Mutations in a minibinder against 2-oxo-4-hydroxy-4-carboxy-5-ureidoimidazoline decarboxylase

A tryptophan on a helix of the target, 2-oxo-4-hydroxy-4-carboxy-5-ureidoimidazoline decarboxylase, marks the site considered here. The site also includes a loop with exposed backbone and a patch of arginines and glutamates. A 72-residue minibinder meets this surface with two helices.

Target sequence: MNLQQFNQLPVAEAERLLRPCVNIASWIASVIAARPFSSSDAALAVAWQAAQRWRHEEVSQALAQHPRIGERAAGQGKEAQFSKREQSAVNDRDPELAQALLVGNRRYEQQFGQVFLIRAAGRDGRAILSELERRLNNDVEQERQETAEQLREIVMLRFKELLSDE

Starting binder sequence: MLLKLLKAIYRYLKQEYQKYFGEKFAKFMSELLATDDEEERRRIRKKYAPYFQIAYVLGKVFKKIRKFLRSQ

A model of the two together, with the target as the first chain:
Amino acid sequence: MNLQQFNQLPVAEAERLLRPCVNIASWIASVIAARPFSSSDAALAVAWQAAQRWRHEEVSQALAQHPRIGERAAGQGKEAQFSKREQSAVNDRDPELAQALLVGNRRYEQQFGQVFLIRAAGRDGRAILSELERRLNNDVEQERQETAEQLREIVMLRFKELLSDE
Amino acid sequence: MLLKLLKAIYRYLKQEYQKYFGEKFAKFMSELLATDDEEERRRIRKKYAPYFQIAYVLGKVFKKIRKFLRSQ
């Protein structure tokens, strides 16, 4: 979808289009309310500003619906398409790496009570594992901040892709 | 009418604000994606944080002006 089309969408349709990026109602409402945008970069900047306001509870709720890194996204919806593309750079042909990620994800969830979240675009599987191991040493507050940072980056890439149509 | 002029000025200033910070965000993301070094990514986030703090404050100002214009 191009920017001009997005600027003119009825609120309900704009909401339905934004939900696959992240299911945070306050963010969706903020982005819709700031229309019209003069460029895709302007829309991304506004969306980024709105994401700075996410409360921990909103991030946690959004994570509860997010697949684990290295896990195949179920379904055929837009969010599943995003998830599959985001993980395409992870090398699943390395069984030792895949096992290490599985074990690391289990340890992370046991320790923090949430899925491990990282912007996989621009990282190979080894870099992801290295970051997972580093973040296991974070206290709860530091890990909440890093998780929110990664979610903001993921959401911006999703929104950019949504606006980059034709 | 004076109200129409004020709304046009608001839209123009909002457009310039979005253009400026849109360009800053585009540079920020480009730099983040261009490196494979986690320490460089942390440095880039620190480099751009003041710009995004300023954009946040100005965004609140635009929101207040919009509410005022709608109440007229």
């Amino acid at each position: 979808m191009n920017l001009q089309q997005f600027n003119q969408l009825p609120v309900a349709e704009a909401e339905r289009l934004l939900r696959p990026c992240v299911n945070i109602a306050s963010w969706i409402a903020s982005v819709i309310a700031a229309r019209p945008f003069s460029s895709s970069d302007a829309a991304l900047a506004v969306a980024w500003q709105a994401a700075q306001r996410w409360r921990h509870e909103e991030v946690s709720q959004a994570l509860a619906q997010h697949p684990r890194i290295g896990e195949r996204a179920a379904g055929q919806g837009k969010e599943a398409q995003f998830s599959k593309r985001e993980q395409s750079a992870v090398n699943d042909r390395d069984p030792e790496l895949a096992q290490a990620l599985l074990v690391g994800n289990r340890r992370y969830e046991q320790q923090f009570g949430q899925v491990f979240l990282i912007r996989a675009a621009g990282r190979d599987g080894r870099a992801i594992l290295s970051e997972l191991e580093r973040r296991l040493n974070n206290d709860v507050e530091q890990e909440r901040q890093e998780t929110a940072e990664q979610l903001r980056e993921i959401v911006m890439l999703r929104f950019k892709e949504l606006l980059s149509d034709e | 009418m004076l109200l129409k002029l004020l709304k046009a000025i608001y839209r123009y200033l909002k457009q310039e604000y979005q253009k400026y910070f849109g360009e800053k965000f585009a540079k920020f993301m480009s730099e983040l994606l261009a490196t494979d070094d986690e320490e460089e990514r942390r440095r880039i986030r620190k480099k751009y944080a003041p710009y995004f703090q300023i954009a946040y404050v100005l965004g609140k100002v635009f929101k207040k002006i919009r509410k005022f214009l709608r109440s007229q």

Nothing here is measured in an assay; structures and binding outcomes alike are computed. Each candidate is made from, and compared with, the best design so far, called the working design. All mutations are in the binder.

(1) L33F replaces a first-helix leucine that only grazes target R119, A121 and L157. Predicted binding with L33F holds, and the starting sequence remains the working design. The ring rests against target R119, E153 and L157, but binder M29 loses its contact with L157, so gains and losses may cancel.

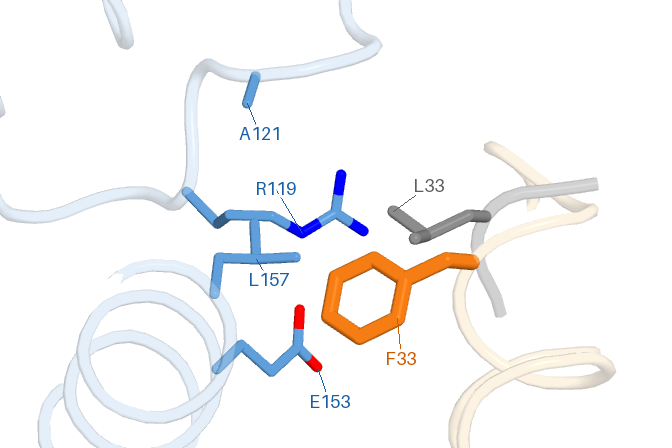
L33F, with the old side chain in gray, the new one in orange, and target R119, A121, E153 and L157 in blue. Throughout, dashed lines are the polar contacts of just the one model drawn; only those that persist from model to model count as bonds in the text.

(2) F25Y adds a hydroxyl to a first-helix ring lying among target L44, A45, W48 and M156. With F25Y introduced, the computed affinity rises, and this becomes the working design. Tyrosine keeps the same neighbors, while binder Q18 gains hydrogen bonds to target P36 and S38, and binder R41 a salt bridge to target E153. The benefit may come indirectly, through slightly different seating.

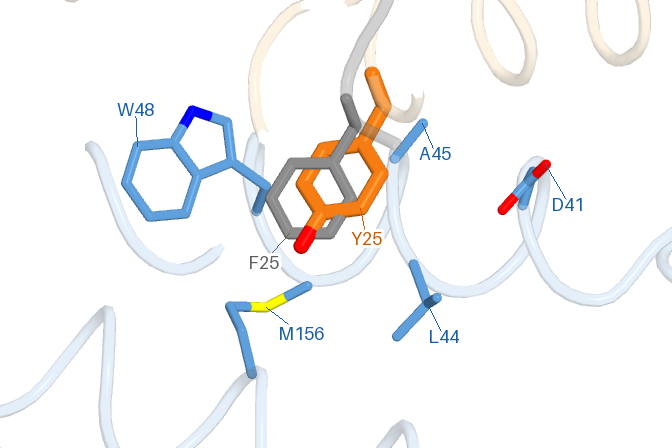
F25Y among target L44, A45, W48 and M156.

(3) Q18M replaces a first-helix glutamine that hydrogen-bonds to target P36 and S38 and lies against F37 and A42. With Q18M, the modelled hold on the target loosens greatly, and the mutation is dropped. Methionine keeps the packing but not the hydrogen bonds, and binder R66 loses its bond to the backbone of target R35. This working design appears to depend on polar attachment to the loop.

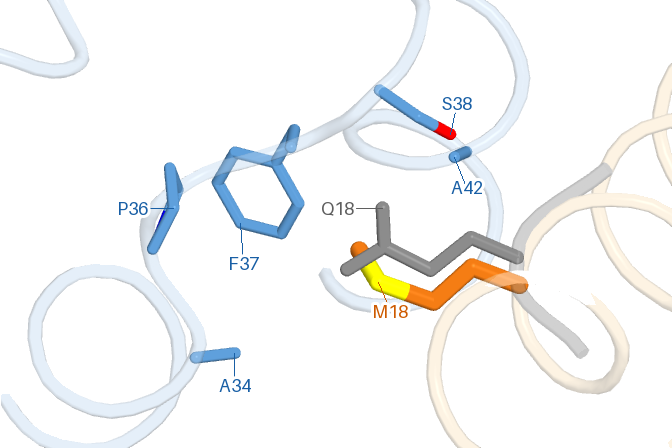
Q18M beside target P36, F37, S38 and A42.

(4) F28M changes a first-helix phenylalanine in contact with target W48. For binding, F28M is predicted to be beneficial, and it is carried forward. Methionine still meets W48, as binder R45 now does, and binder Q18 gains a bond to the backbone of target A34. A flexible side chain may let the binder settle more closely around the indole.

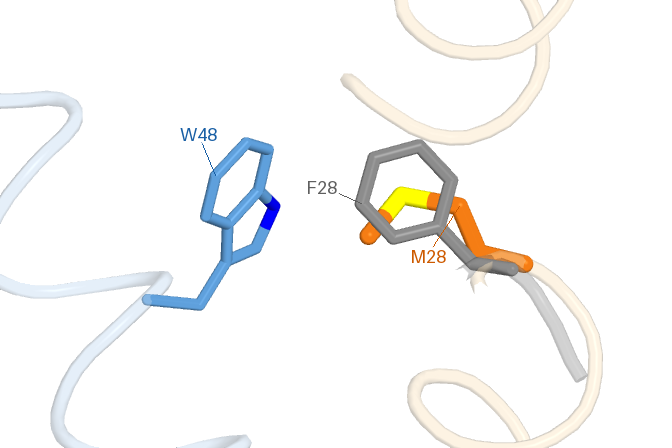
F28M against target W48.

(5) Q18M+R41S+R45L+R66K alters the loop-binding glutamine and three second-helix arginines. Binder R41 and R45 form salt bridges with target E153, R45 also engages target E149 and W48, and R66 bonds to the backbone of target A33 and R35. Predicted binding worsens sharply, and the set is discarded. The candidate cannot be placed reliably on the target. Removing so many polar links together is a plausible cause, but no single mutation can be blamed.

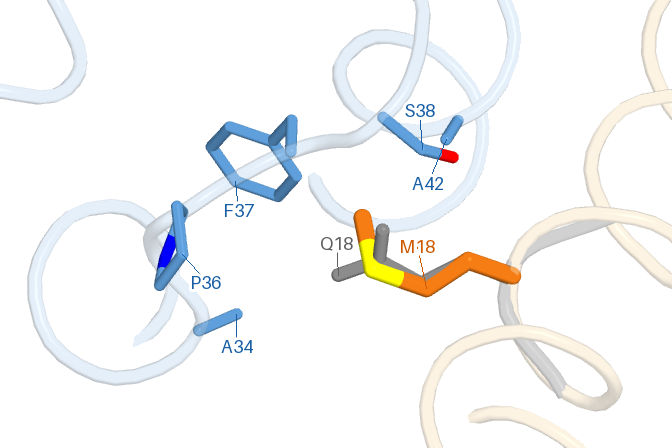
Q18M near target P36, F37 and S38, with the candidate laid onto the earlier design's pose.

(6) F21I+M28I+F52Y+R66E spans both helices. Binder F21 brushes target A45, M28 meets target W48, F52 covers target W48 and Q49, and R66 bonds to the target backbone. With these introduced, the computed affinity falls steeply, and none is kept. The pose shifts: both isoleucines and the tyrosine touch W48, but E66 has no stable partner, and binder K14 and Q18 lose backbone bonds around target A34. Weaker attachment there may contribute, though the effects cannot be separated.

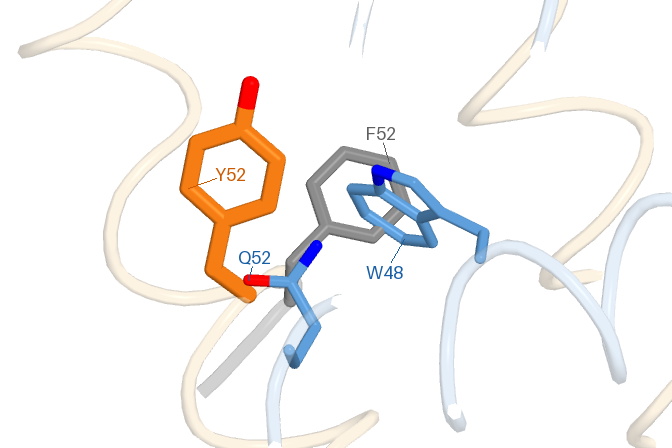
F52Y with target W48 and Q52, the old binder laid onto the new pose.

(7) G22A+R45Y+A55G+K63H changes one first-helix and three second-helix positions. Binder G22 skims target D41, A42 and A45; R45 lies on target W48 and pairs with E149 and E153; A55 just reaches target Q49; and K63 rests on target A33. With this set, the predicted hold tightens, and all four enter the working design. A22 now packs against D41 and A42, while Y45 lies against W48 and hydrogen-bonds to E153. G55 and H63 keep their predecessors' contacts. Tyrosine plausibly suits the boundary between an indole and a carboxylate, but its contribution is not isolated.

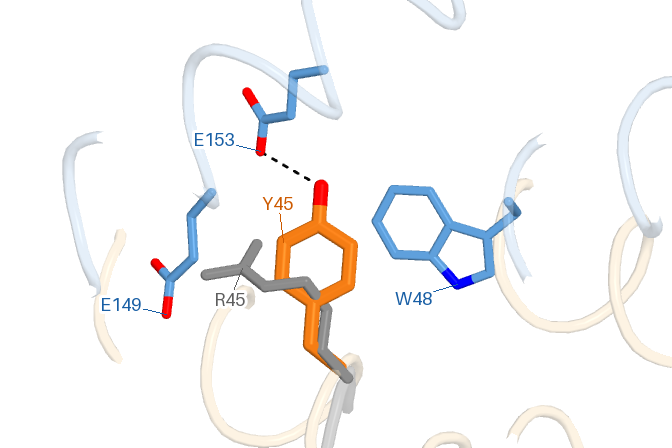
R45Y with target W48, E149 and E153.

(8) G55H puts a ring on the second helix where glycine scarcely reaches target Q49. For predicted binding, G55H is of little consequence, and glycine stays. Histidine contacts target A45, V46 and Q49, but binder Y17, Y56 and H63 each lose a contact, suggesting that the added bulk comes at its neighbors' expense.

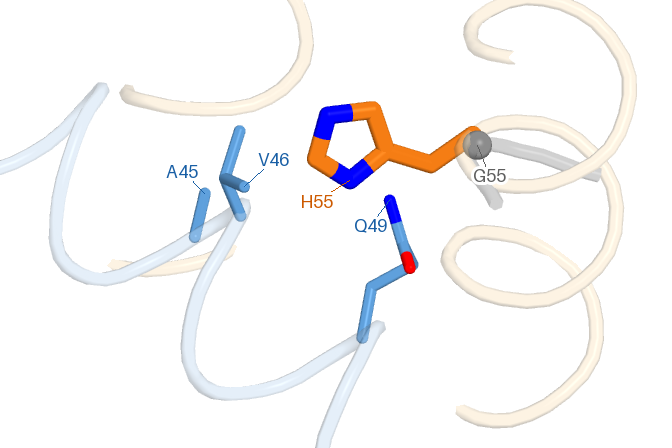
G55H facing target A45, V46 and Q49.

(9) Q18M is now made in the current working design, where the glutamine still bonds to target P36 and S38. Modelled binding with Q18M holds, and glutamine is retained. Methionine lies against target F37, S38 and A42, and binder K14 loses a backbone bond to target R35. The contrast with candidate 3 suggests that the mutations adopted since then reduce reliance on the glutamine's hydrogen bonds.

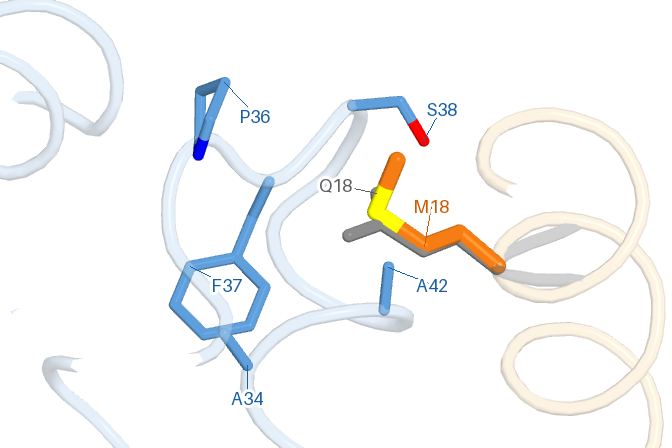
Q18M with target A34, P36, F37, S38 and A42.

(10) R66W replaces the arginine, late in the second helix, that bonds to the backbone of target A33 and R35. With R66W introduced, the expected affinity stays about level, and the working design stands. Tryptophan finds no lasting contact, while binder Q18 regains its bond to target A34. The arginine's bonds seem dispensable here, or readily offset.

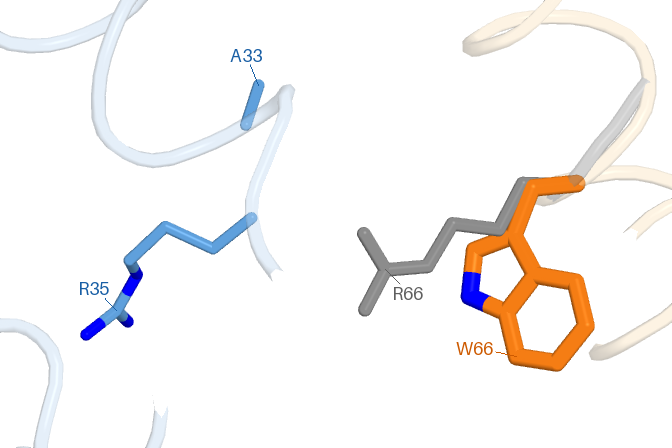
R66W near target A33 and R35.

(11) Y45D puts a short acidic side chain in place of the tyrosine spanning target W48 and E153. With Y45D, the computed hold loosens, and tyrosine is kept. The binder adopts a different pose, with aspartate forming salt bridges to target R119 and R123. These apparently fail to compensate for the lost packing, and repulsion from E153 may disfavor the earlier pose.

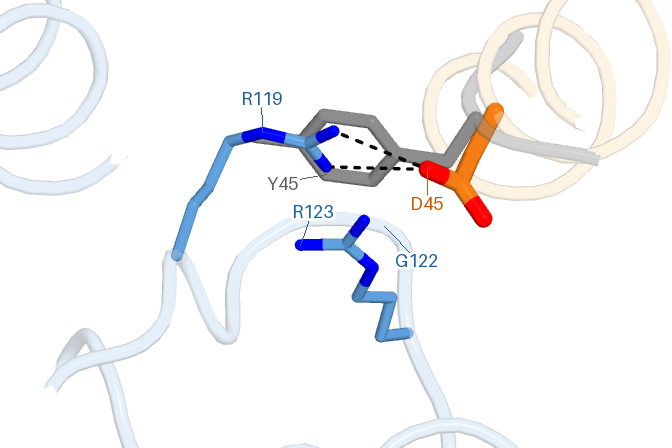
Y45D with target R119, G122 and R123, the old binder laid onto the new pose.

(12) L5K changes a leucine early in the first helix that has no persistent contact with the target. For binding, L5K is predicted to be inconsequential, and it is not adopted. Lysine makes no stable contact either, as expected for a position outside the interface.

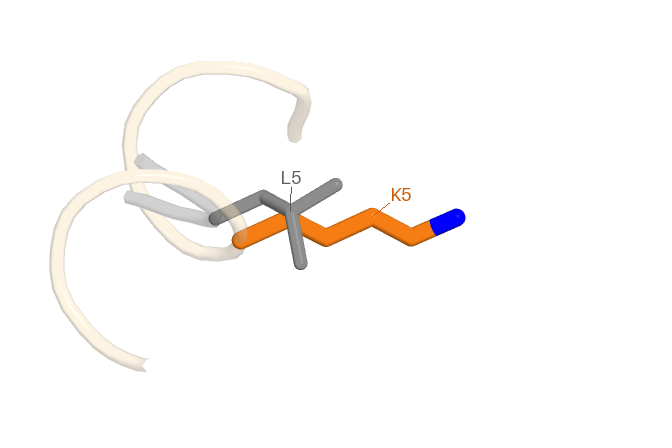
L5K, with no target residue near enough to be drawn.

(13) F52W enlarges the second-helix ring that covers target W48 and Q49. Predicted binding with F52W remains about the same, so phenylalanine stays. Tryptophan preserves both contacts and extends to target Q52. There seems to be room for a larger ring, but little to gain from it.

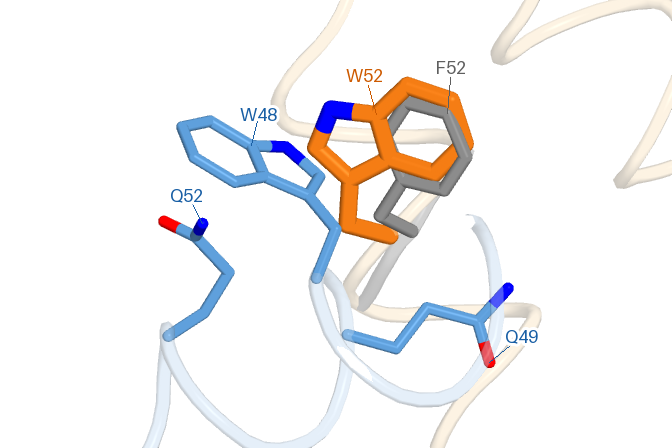
F52W against target W48, Q49 and Q52.

(14) F21Y+S30K+Q53L+Y56H makes two changes in each helix. Binder F21 lightly touches target A45 and Q49, binder S30 and Q53 have no regular partners, and Y56 lies across target Q49, A50 and R53. With this set, the modelled hold is essentially unchanged, and none is carried forward. Y21 remains peripheral and K30 unengaged. H56 keeps Q49 and A50 but loses target R53, which binder L53 picks up, possibly an even exchange.

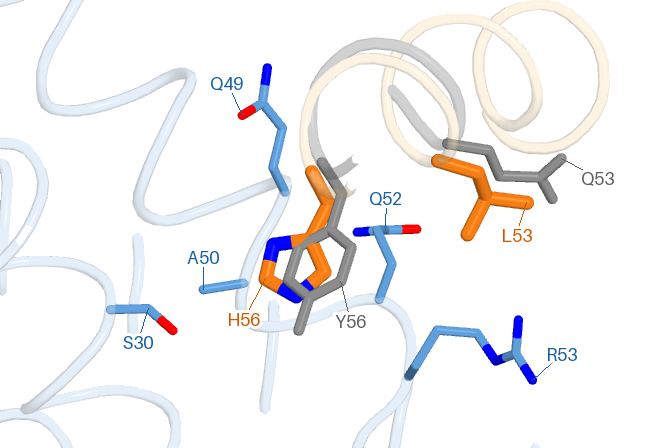
Q53L+Y56H near target Q49, A50, Q52 and R53.

(15) A22G removes the first-helix methyl group that sits against target D41 and A42. For computed binding, this reversion makes little difference, and alanine is retained. Glycine again only skims the surface, which suggests that the gain in candidate 7 owes more to its other mutations.

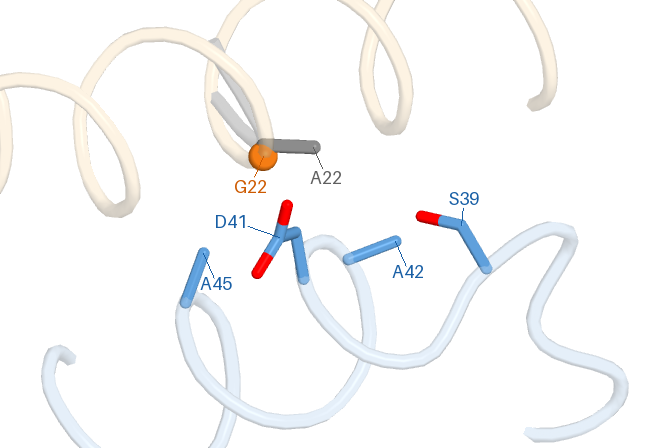
A22G beside target D41, A42 and A45.

(16) Y25A removes the ring lodged among target L44, A45, W48 and M156. Predicted binding with Y25A worsens greatly, and tyrosine stays. Alanine reaches only A45. Binder M29 takes up contacts with target W48, M156 and L157, but binder E38 and R42 lose their salt bridges to target R123 and E146, respectively. The ring probably both fills this hydrophobic patch and helps position the second helix.

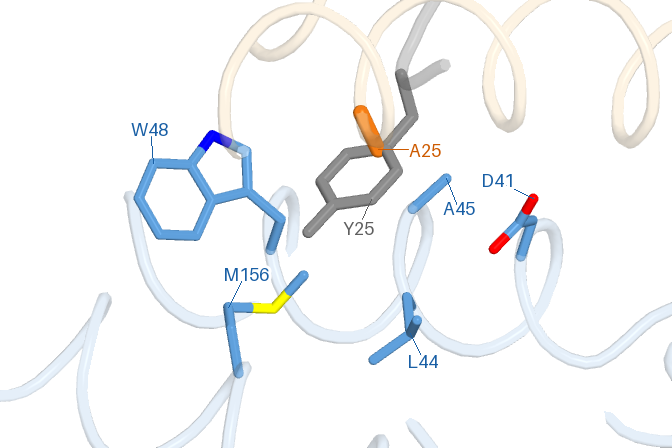
Y25A among target L44, A45, W48 and M156.

The best design overall is candidate 7, which carries G22A+F25Y+F28M+R45Y+A55G+K63H relative to the start. It is predicted to bind far better than the starting design, and its interface is modelled with confidence.

Final binder sequence: MLLKLLKAIYRYLKQEYQKYFAEKYAKMMSELLATDDEEERRRIYKKYAPYFQIGYVLGKVFHKIRKFLRSQ

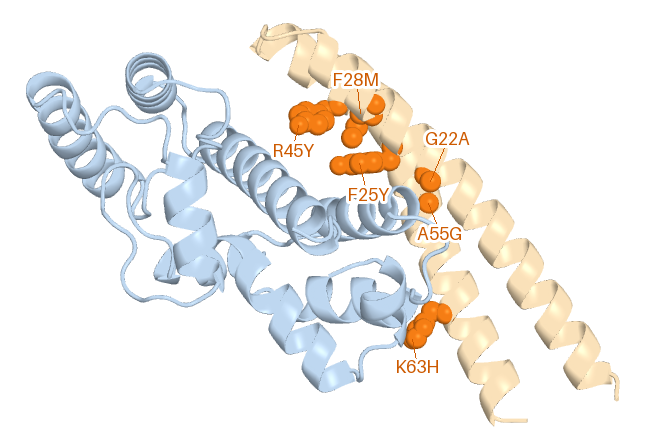
The final complex, with the target in pale blue, the binder in pale orange, and side chains that differ from the start as orange spheres.

The predictions favor a binder that surrounds target W48 with large, mostly nonpolar side chains. Binder position 25 calls for a ring, with tyrosine ahead of phenylalanine. Methionine is preferred to phenylalanine at 28, either phenylalanine or tryptophan serves at 52, and tyrosine at 45 links W48 to target E153. Polar contacts flank this core: binder K14 and Q18 bond to the target backbone between A34 and S38, while binder E38, R41 and R42 pair with target R123, E153 and E146, respectively. Glutamine is the safer choice at 18, since methionine is tolerated only in the final background.

The predictions disfavor truncating position 25 to alanine, placing aspartate at 45, and stripping several polar contacts at once. The larger side chains tried at 33, 52 and 55 add local contacts without improving expected binding.